The target was an Ig-like domain-containing protein from Nocardia, possibly a single domain of it: MRIGYIASACLLLAATSVGQALCSGSAAAATPSNCTSSLVGRGAMAYCADSNGGSYRATAICVSFDGTQQIPRSAPNWVYDGSSLVTCPEFTVETTAGIETRDY

The starting binder was a nanobody, numbered here sequentially along its chain: QVQLVESGGGLVRTGGSLRLSCAASGSISSMNIRKWYRQAPGLQREWIATIFINGFVAYASSVEGRFTGSRENEETVYLYLNNLEPEDTAVYYCEVLLVDLDEYYWGQGTQVTVSS

Here is the predicted structure of the unmutated complex.
Amino acid sequence: MRIGYIASACLLLAATSVGQALCSGSAAAATPSNCTSSLVGRGAMAYCADSNGGSYRATAICVSFDGTQQIPRSAPNWVYDGSSLVTCPEFTVETTAGIETRDY
Amino acid sequence: QVQLVESGGGLVRTGGSLRLSCAASGSISSMNIRKWYRQAPGLQREWIATIFINGFVAYASSVEGRFTGSRENEETVYLYLNNLEPEDTAVYYCEVLLVDLDEYYWGQGTQVTVSS
Repeated sequence: MRIGYIASACLLLAATSVGQALCSGSAAAATPSNCTSSLVGRGAMAYCADSNGGSYRATAICVSFDGTQQIPRSAPNWVYDGSSLVTCPEFTVETTAGIETRDY
Repeated sequence: QVQLVESGGGLVRTGGSLRLSCAASGSISSMNIRKWYRQAPGLQREWIATIFINGFVAYASSVEGRFTGSRENEETVYLYLNNLEPEDTAVYYCEVLLVDLDEYYWGQGTQVTVSS
């Protein structure tokens, strides 16, 4: 299990034994980092080198052939490692590739 | 088959402008969409703009307001690069999608270098 911690926002100043655990719990599962995305095939790919206990998925803006309709798409599953892929539907063209991240 | 040739790259100073061209030859149809990408050394290829069949253009946020795409006709599109910065230094590629044939073709790219 890879757990990437942002340095806890909870410093020792005025900290009690109870408060420390709650701050660490939040920081224990952080958003993925070192993320990239690109257009691949008929869609987009996303990859994060460090999940940090969180997850990510690819996104794309899929646009009709005449440019008048935009359909945002996200990969159906969240991943904790490896590549995430999303495909644009028929009669659209992939444009903006992106990444959604979350800390769980 | 379709061949694409990008041209118009070169060396410019910060704040300068260039016009890139993407000319297609061969079995081109009116049902074609053009995309502009760029790739700097050591970085992943970055999508810049898509020029749709009717000439509408979608832009990446990194270049919106500075770059302008346009379609001259079925064969030729342009990318106007304004207010260039050193970070815009890259090889710029054109891609065509023939939506009626589901075929993609790429050019060999044109170098843009922006000096301080």

The site comprised target strand residues, including Leu39, Val63 and Val93 to Ala97, and loops bearing Arg42, Phe65 and Asp66. Binder Ile33, Phe52, Leu97 and Val99 lay against the hydrophobic patch of Val63, Phe65 and Val93, while binder Lys35 and Asp102 formed salt bridges with target Glu94 and Arg42, respectively. Nothing was measured in the laboratory: structures and outcomes alike were computed. Each variant was made from, and compared with, the best design so far, termed the reference.

A binder with phenylalanine 52 to tyrosine and aspartate 102 to glycine was predicted to be far weaker than the reference. It could not be placed reliably on the target. Phe52, in CDR2, had contacted target Val63, Phe65, Asp66, Gly67 and Val93, and Asp102, in CDR3, had paired with Arg42; either change could have been responsible.

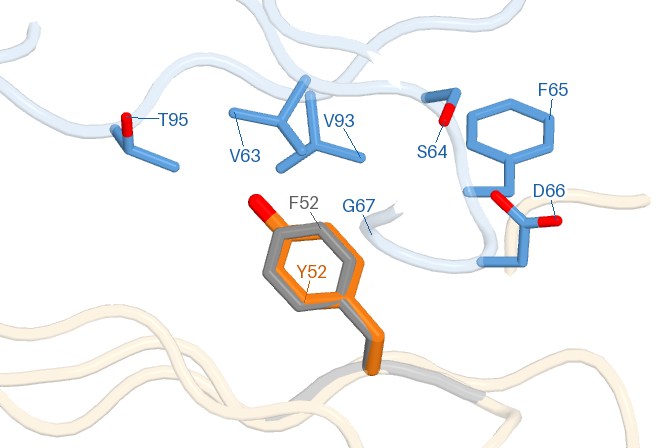
Phenylalanine 52 to tyrosine, overlaid on the earlier pose near target Val63, Phe65 and Val93, with the old side chain gray, the new one orange and target residues blue. In every panel, a dashed line is a polar contact in that particular model; a bond that most other predictions lack is treated as absent in the text.

Predicted binding was essentially unchanged by asparagine 54 to phenylalanine. The ring still rested on target Asp66 but lacked the asparagine's hydrogen bond to its backbone, suggesting that this bond was dispensable.

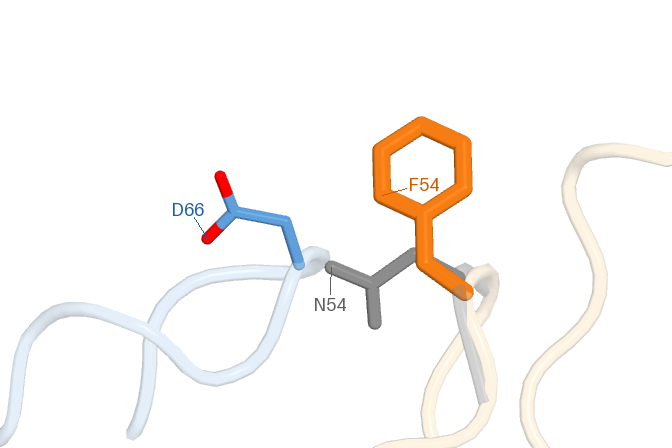
Asparagine 54 to phenylalanine, beside target Asp66.

The phenylalanine 56 to glutamine variant was predicted to bind better, and became the reference. The CDR2 ring had lain against target Gly67, whereas glutamine only grazed Asp66, Gly67 and Thr68. No added contact at this position explained the gain, although a polar side chain may have suited the edge of the interface.

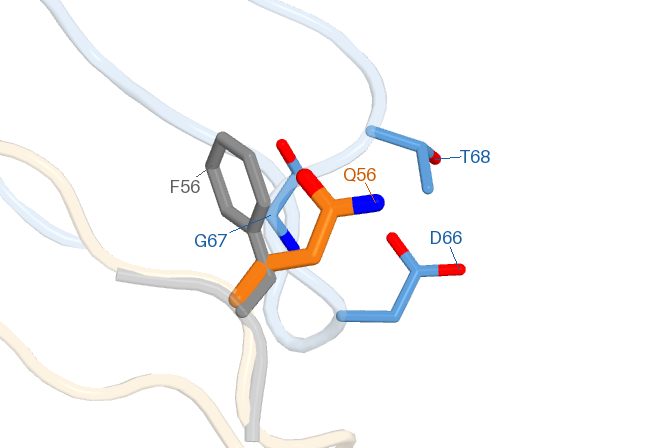
Phenylalanine 56 to glutamine, with target Asp66, Gly67 and Thr68.

Combining phenylalanine 52 to leucine with asparagine 54 to serine gave a weaker predicted binder. Both smaller side chains scarcely reached the target, and binder Ile53 lost a backbone hydrogen bond with target Phe65. CDR2 appeared to have loosened its hold.

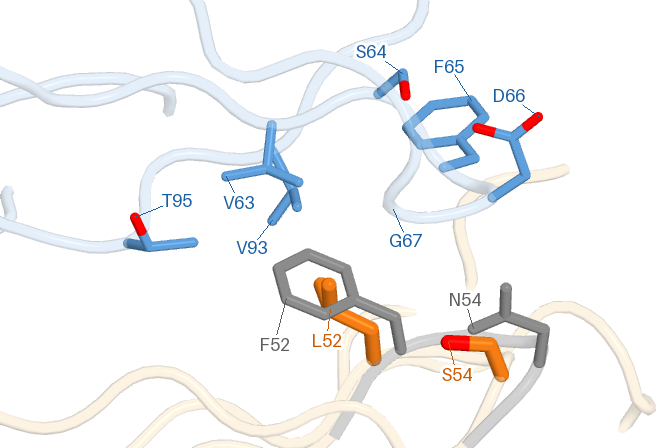
Phenylalanine 52 to leucine and asparagine 54 to serine, with target Val63 to Gly67, Val93 and Thr95.

Modelled binding improved with glutamine 56 to arginine and leucine 101 to alanine, and both mutations were carried forward. Arg56 settled against target Gly67, while binder position 101, in CDR3, made no persistent contact before or after. A positive charge near target Asp66 may have helped, but no salt bridge appeared and neither mutation was tested alone.

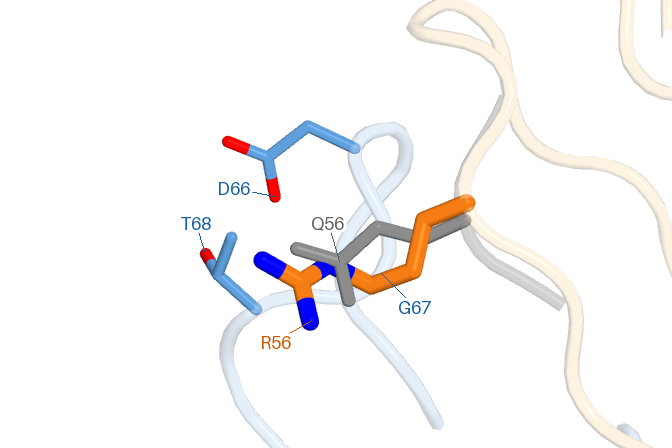
Glutamine 56 to arginine, with target Asp66, Gly67 and Thr68.

The variant carrying isoleucine 53 to valine and asparagine 54 to arginine was expected to bind about as well as the reference. Val53 kept the packing and backbone hydrogen bond with target Phe65, although both positions lost touch with Asp66. Those Asp66 contacts seemed to contribute little.

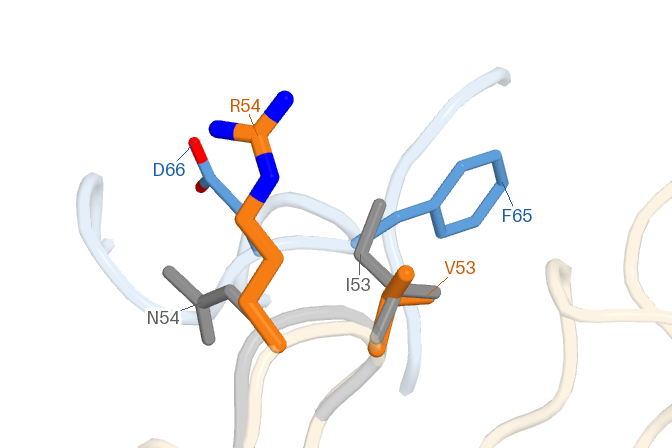
Isoleucine 53 to valine and asparagine 54 to arginine, with target Phe65 and Asp66.

A binder with phenylalanine 52 to tyrosine alone was predicted to be far weaker. Tyrosine retained the phenylalanine's contacts and added a hydrogen bond to target Thr95, but the binder's framework residues Tyr37 and Trp47 came away from target Leu39. Accommodating the hydroxyl may have disturbed the fit elsewhere.

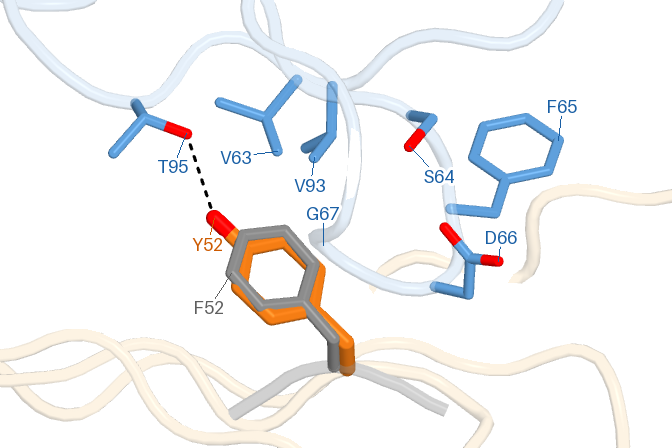
Phenylalanine 52 to tyrosine, with target Val63 to Gly67, Val93 and Thr95.

Predicted binding was severely impaired by lysine 35 to tyrosine, phenylalanine 52 to leucine and arginine 56 to lysine together. No dependable pose emerged. Lys35, in CDR1, had engaged both the carboxylate and the backbone of target Glu94, and tyrosine could not supply that charge, although the three mutations could not be separated.

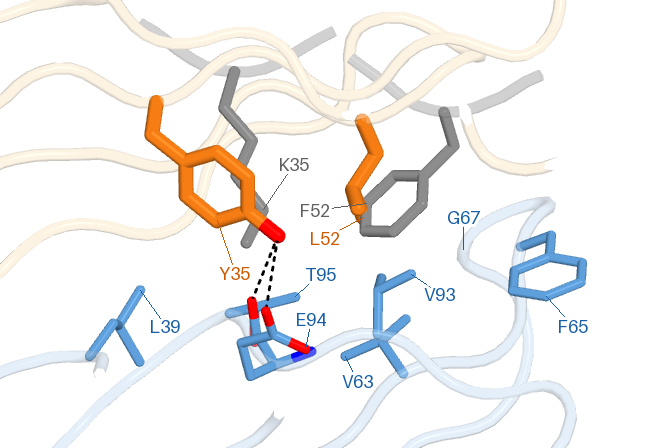
Phenylalanine 52 to leucine and lysine 35 to tyrosine, with target residues including Leu39, Val63, Phe65 and Glu94.

The variant with lysine 35 to arginine and threonine 50 to tyrosine was predicted to bind worse. Arg35 kept the salt bridge to target Glu94, but the backbone hydrogen bond now came from Tyr50, which also pressed on Thr95, a residue the threonine had only brushed. Binder Tyr37, Trp47 and Phe52 each lost packing, suggesting crowding by the larger side chains.

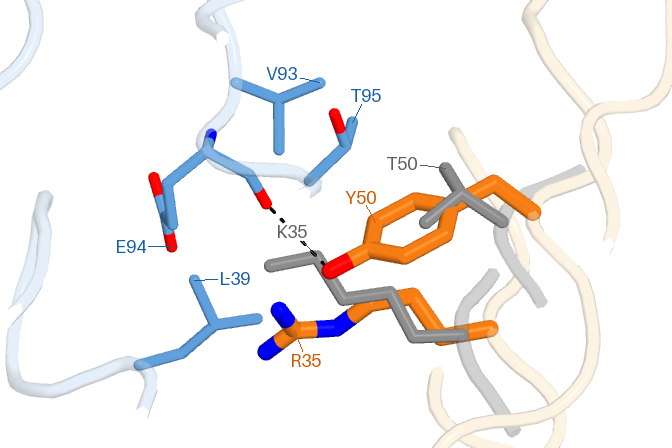
Lysine 35 to arginine and threonine 50 to tyrosine, with target Leu39 and Val93 to Thr95.

Threonine 50 to arginine, asparagine 54 to tyrosine and leucine 97 to lysine together gave a weaker predicted binder. Arg50 lay against target Thr95 and Tyr54 against Asp66. Lys97 gave up the leucine's contact with target Val93 and paired with Glu94, close to the like charge of Arg42, while binder Lys35 lost both its bonds to Glu94. The new lysine seemed to compete with an existing interaction.

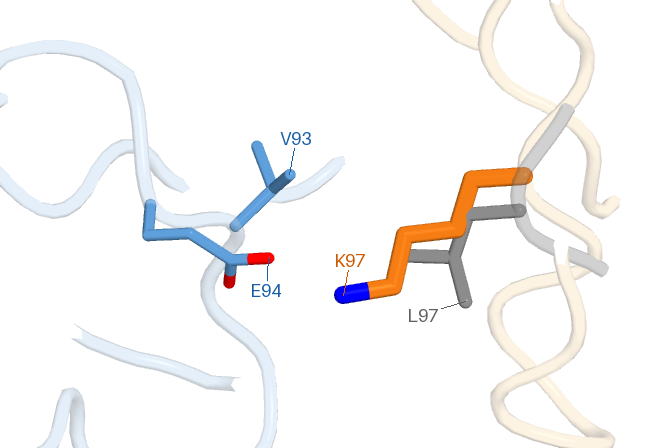
Leucine 97 to lysine, with target Val93 and Glu94.

Modelled binding fell sharply with isoleucine 33 to glutamate, asparagine 54 to serine and valine 99 to threonine. The complex could not be modelled with confidence. Ile33 had covered target Phe65 and Val93, and Val99 had met Phe65, so placing a charge and a hydroxyl against this hydrophobic surface was a plausible cause.

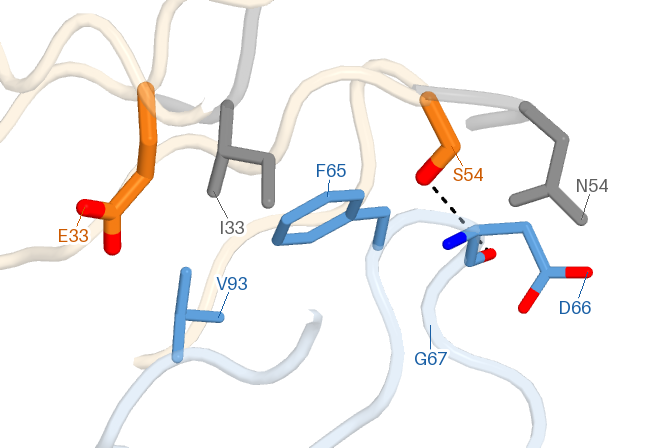
Asparagine 54 to serine and isoleucine 33 to glutamate, with target Phe65 to Gly67 and Val93.

The phenylalanine 52 to glutamine variant was predicted to bind far worse. It also lacked a reliable pose. This single mutation suggested that a polar amide could not replace the ring against target Val63, Phe65 and Val93.

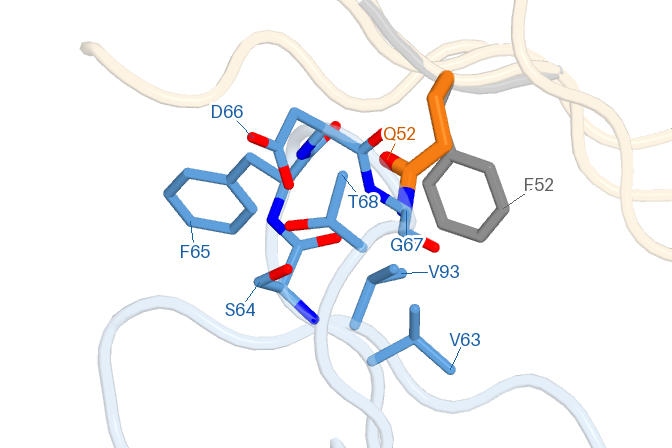
Phenylalanine 52 to glutamine, overlaid on the earlier pose, with target Val63 to Thr68 and Val93.

A binder with isoleucine 33 to threonine and tyrosine 104 to phenylalanine was predicted to be weaker. Thr33 hardly reached target Phe65 and Val93, and binder Leu97 lost contact with Val93. Phe104, in CDR3, still lay on target Arg42 but lacked the hydroxyl that had bonded to Glu94. Either the hydrophobic or the polar loss could have mattered.

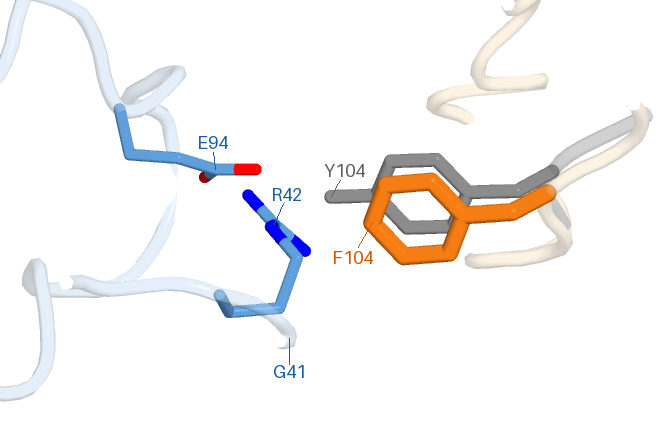
Tyrosine 104 to phenylalanine, with target Gly41, Arg42 and Glu94.

Predicted binding was impaired by asparagine 54 to aspartate. The residue stayed against target Asp66 but no longer hydrogen-bonded to its backbone. Because phenylalanine had lost the same bond without penalty, repulsion between the two carboxylates was the likelier explanation.

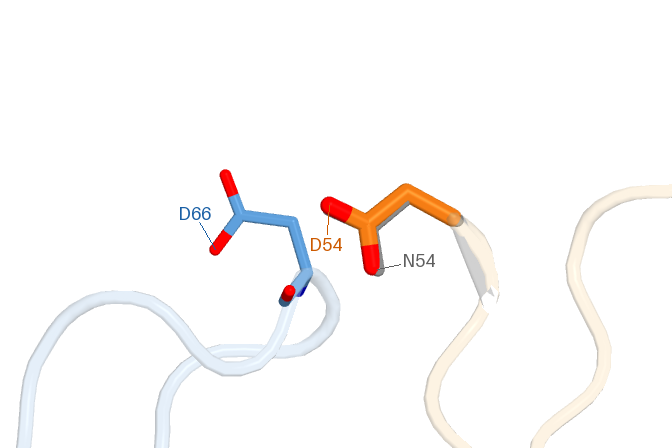
Asparagine 54 to aspartate, beside target Asp66.

The variant combining isoleucine 33 to phenylalanine, phenylalanine 52 to leucine and leucine 97 to phenylalanine was predicted to bind better, and became the reference. The pose shifted. Phe33 left target Phe65 to cover Val63, Val93 and Thr95, Leu52 contacted only Val63 and Thr95, and Phe97 reached Phe65 as well as Val93. Binder Lys35 gained packing on target Leu39 and Glu94, and the backbone of Trp47 bonded to target Ser38, while Ile53 lost its backbone bond with Phe65. Leu52 had appeared earlier only in weaker variants, so its value probably depended on the two new rings.

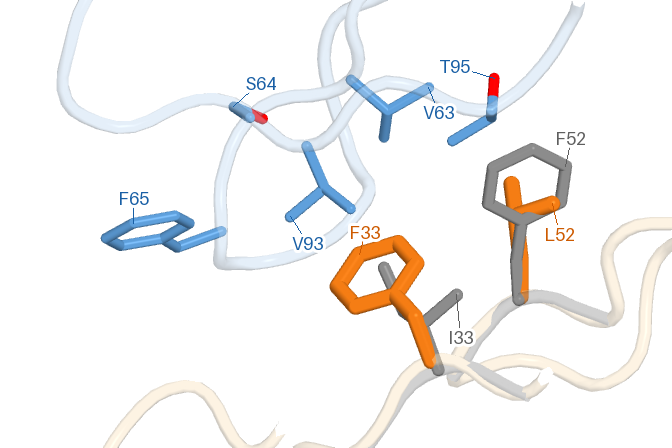
Phenylalanine 52 to leucine and isoleucine 33 to phenylalanine, with the old binder overlaid on the new pose and target Val63 to Phe65, Val93 and Thr95.

Phenylalanine 33 to isoleucine with leucine 52 to tyrosine gave a far weaker predicted binder. Ile33 returned to target Phe65 and Val93, Tyr52 resumed its earlier contacts, including the hydrogen bond to Thr95, and the recent gains at binder Lys35 and Trp47 disappeared. Phe97 was evidently insufficient to hold the shifted arrangement in this setting.

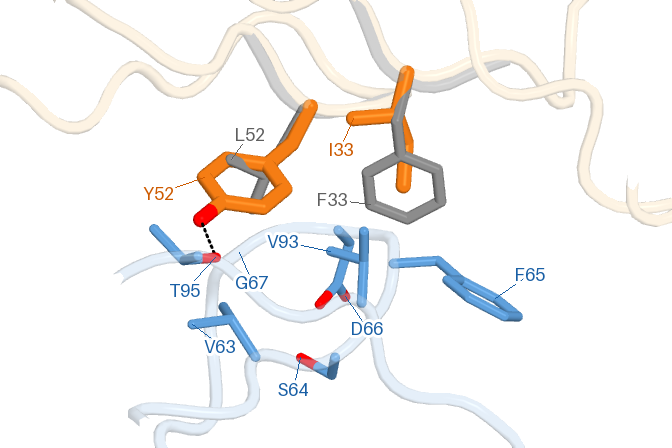
Leucine 52 to tyrosine and phenylalanine 33 to isoleucine, with the old binder overlaid on the new pose and target Val63 to Gly67, Val93 and Thr95.

Modelled binding was severely impaired by alanine 58 to isoleucine. The CDR2 alanine had only skimmed target Thr95 and Thr96. Isoleucine reached Val63 and Thr95, but binder Phe33 lost both contacts and Lys35 left target Leu39. The added bulk apparently displaced better-placed packing.

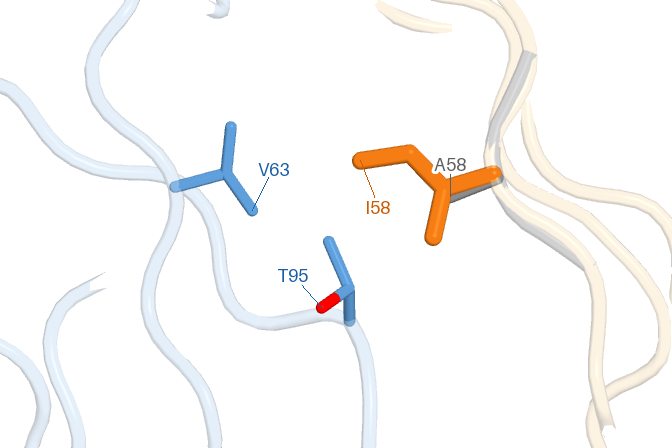
Alanine 58 to isoleucine, with the old binder overlaid on the new pose and target Val63 and Thr95.

The best design overall carried Phe33, Leu52, Arg56, Phe97 and Ala101. It was predicted to bind far better than the starting nanobody, with moderate confidence in the modelled interface. Its sequence was: QVQLVESGGGLVRTGGSLRLSCAASGSISSMNFRKWYRQAPGLQREWIATILINGRVAYASSVEGRFTGSRENEETVYLYLNNLEPEDTAVYYCEVFLVDADEYYWGQGTQVTVSS

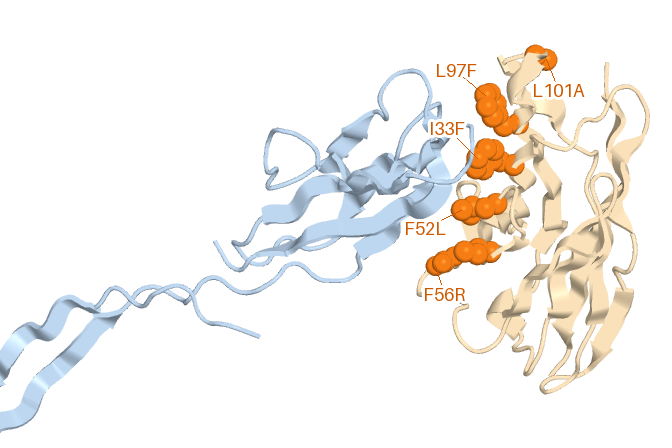
The whole final complex, with the target pale blue, the binder pale orange and side chains differing from the start as orange spheres.

The predictions favored hydrophobic coverage of target Val63, Phe65, Val93 and Thr95, best supplied by binder Phe33, Leu52 and Phe97 as a set, with Met31 and Val99 also against Phe65. Beside this core, the preferred design kept binder Lys35 and Tyr104 bonded to target Glu94, Asp102 paired with Arg42, and Trp47 against Ser38, Leu39, Thr96 and Ala97. The predictions also favored a small residue at binder position 58 and a polar or basic one at 56, while position 54 tolerated some variety. They argued against tyrosine or glutamine at 52 and an acid at 54 and, less certainly because the mutations came in groups, against polar residues at 33, bulk at 50, replacement of Lys35 and a competing positive charge at 97.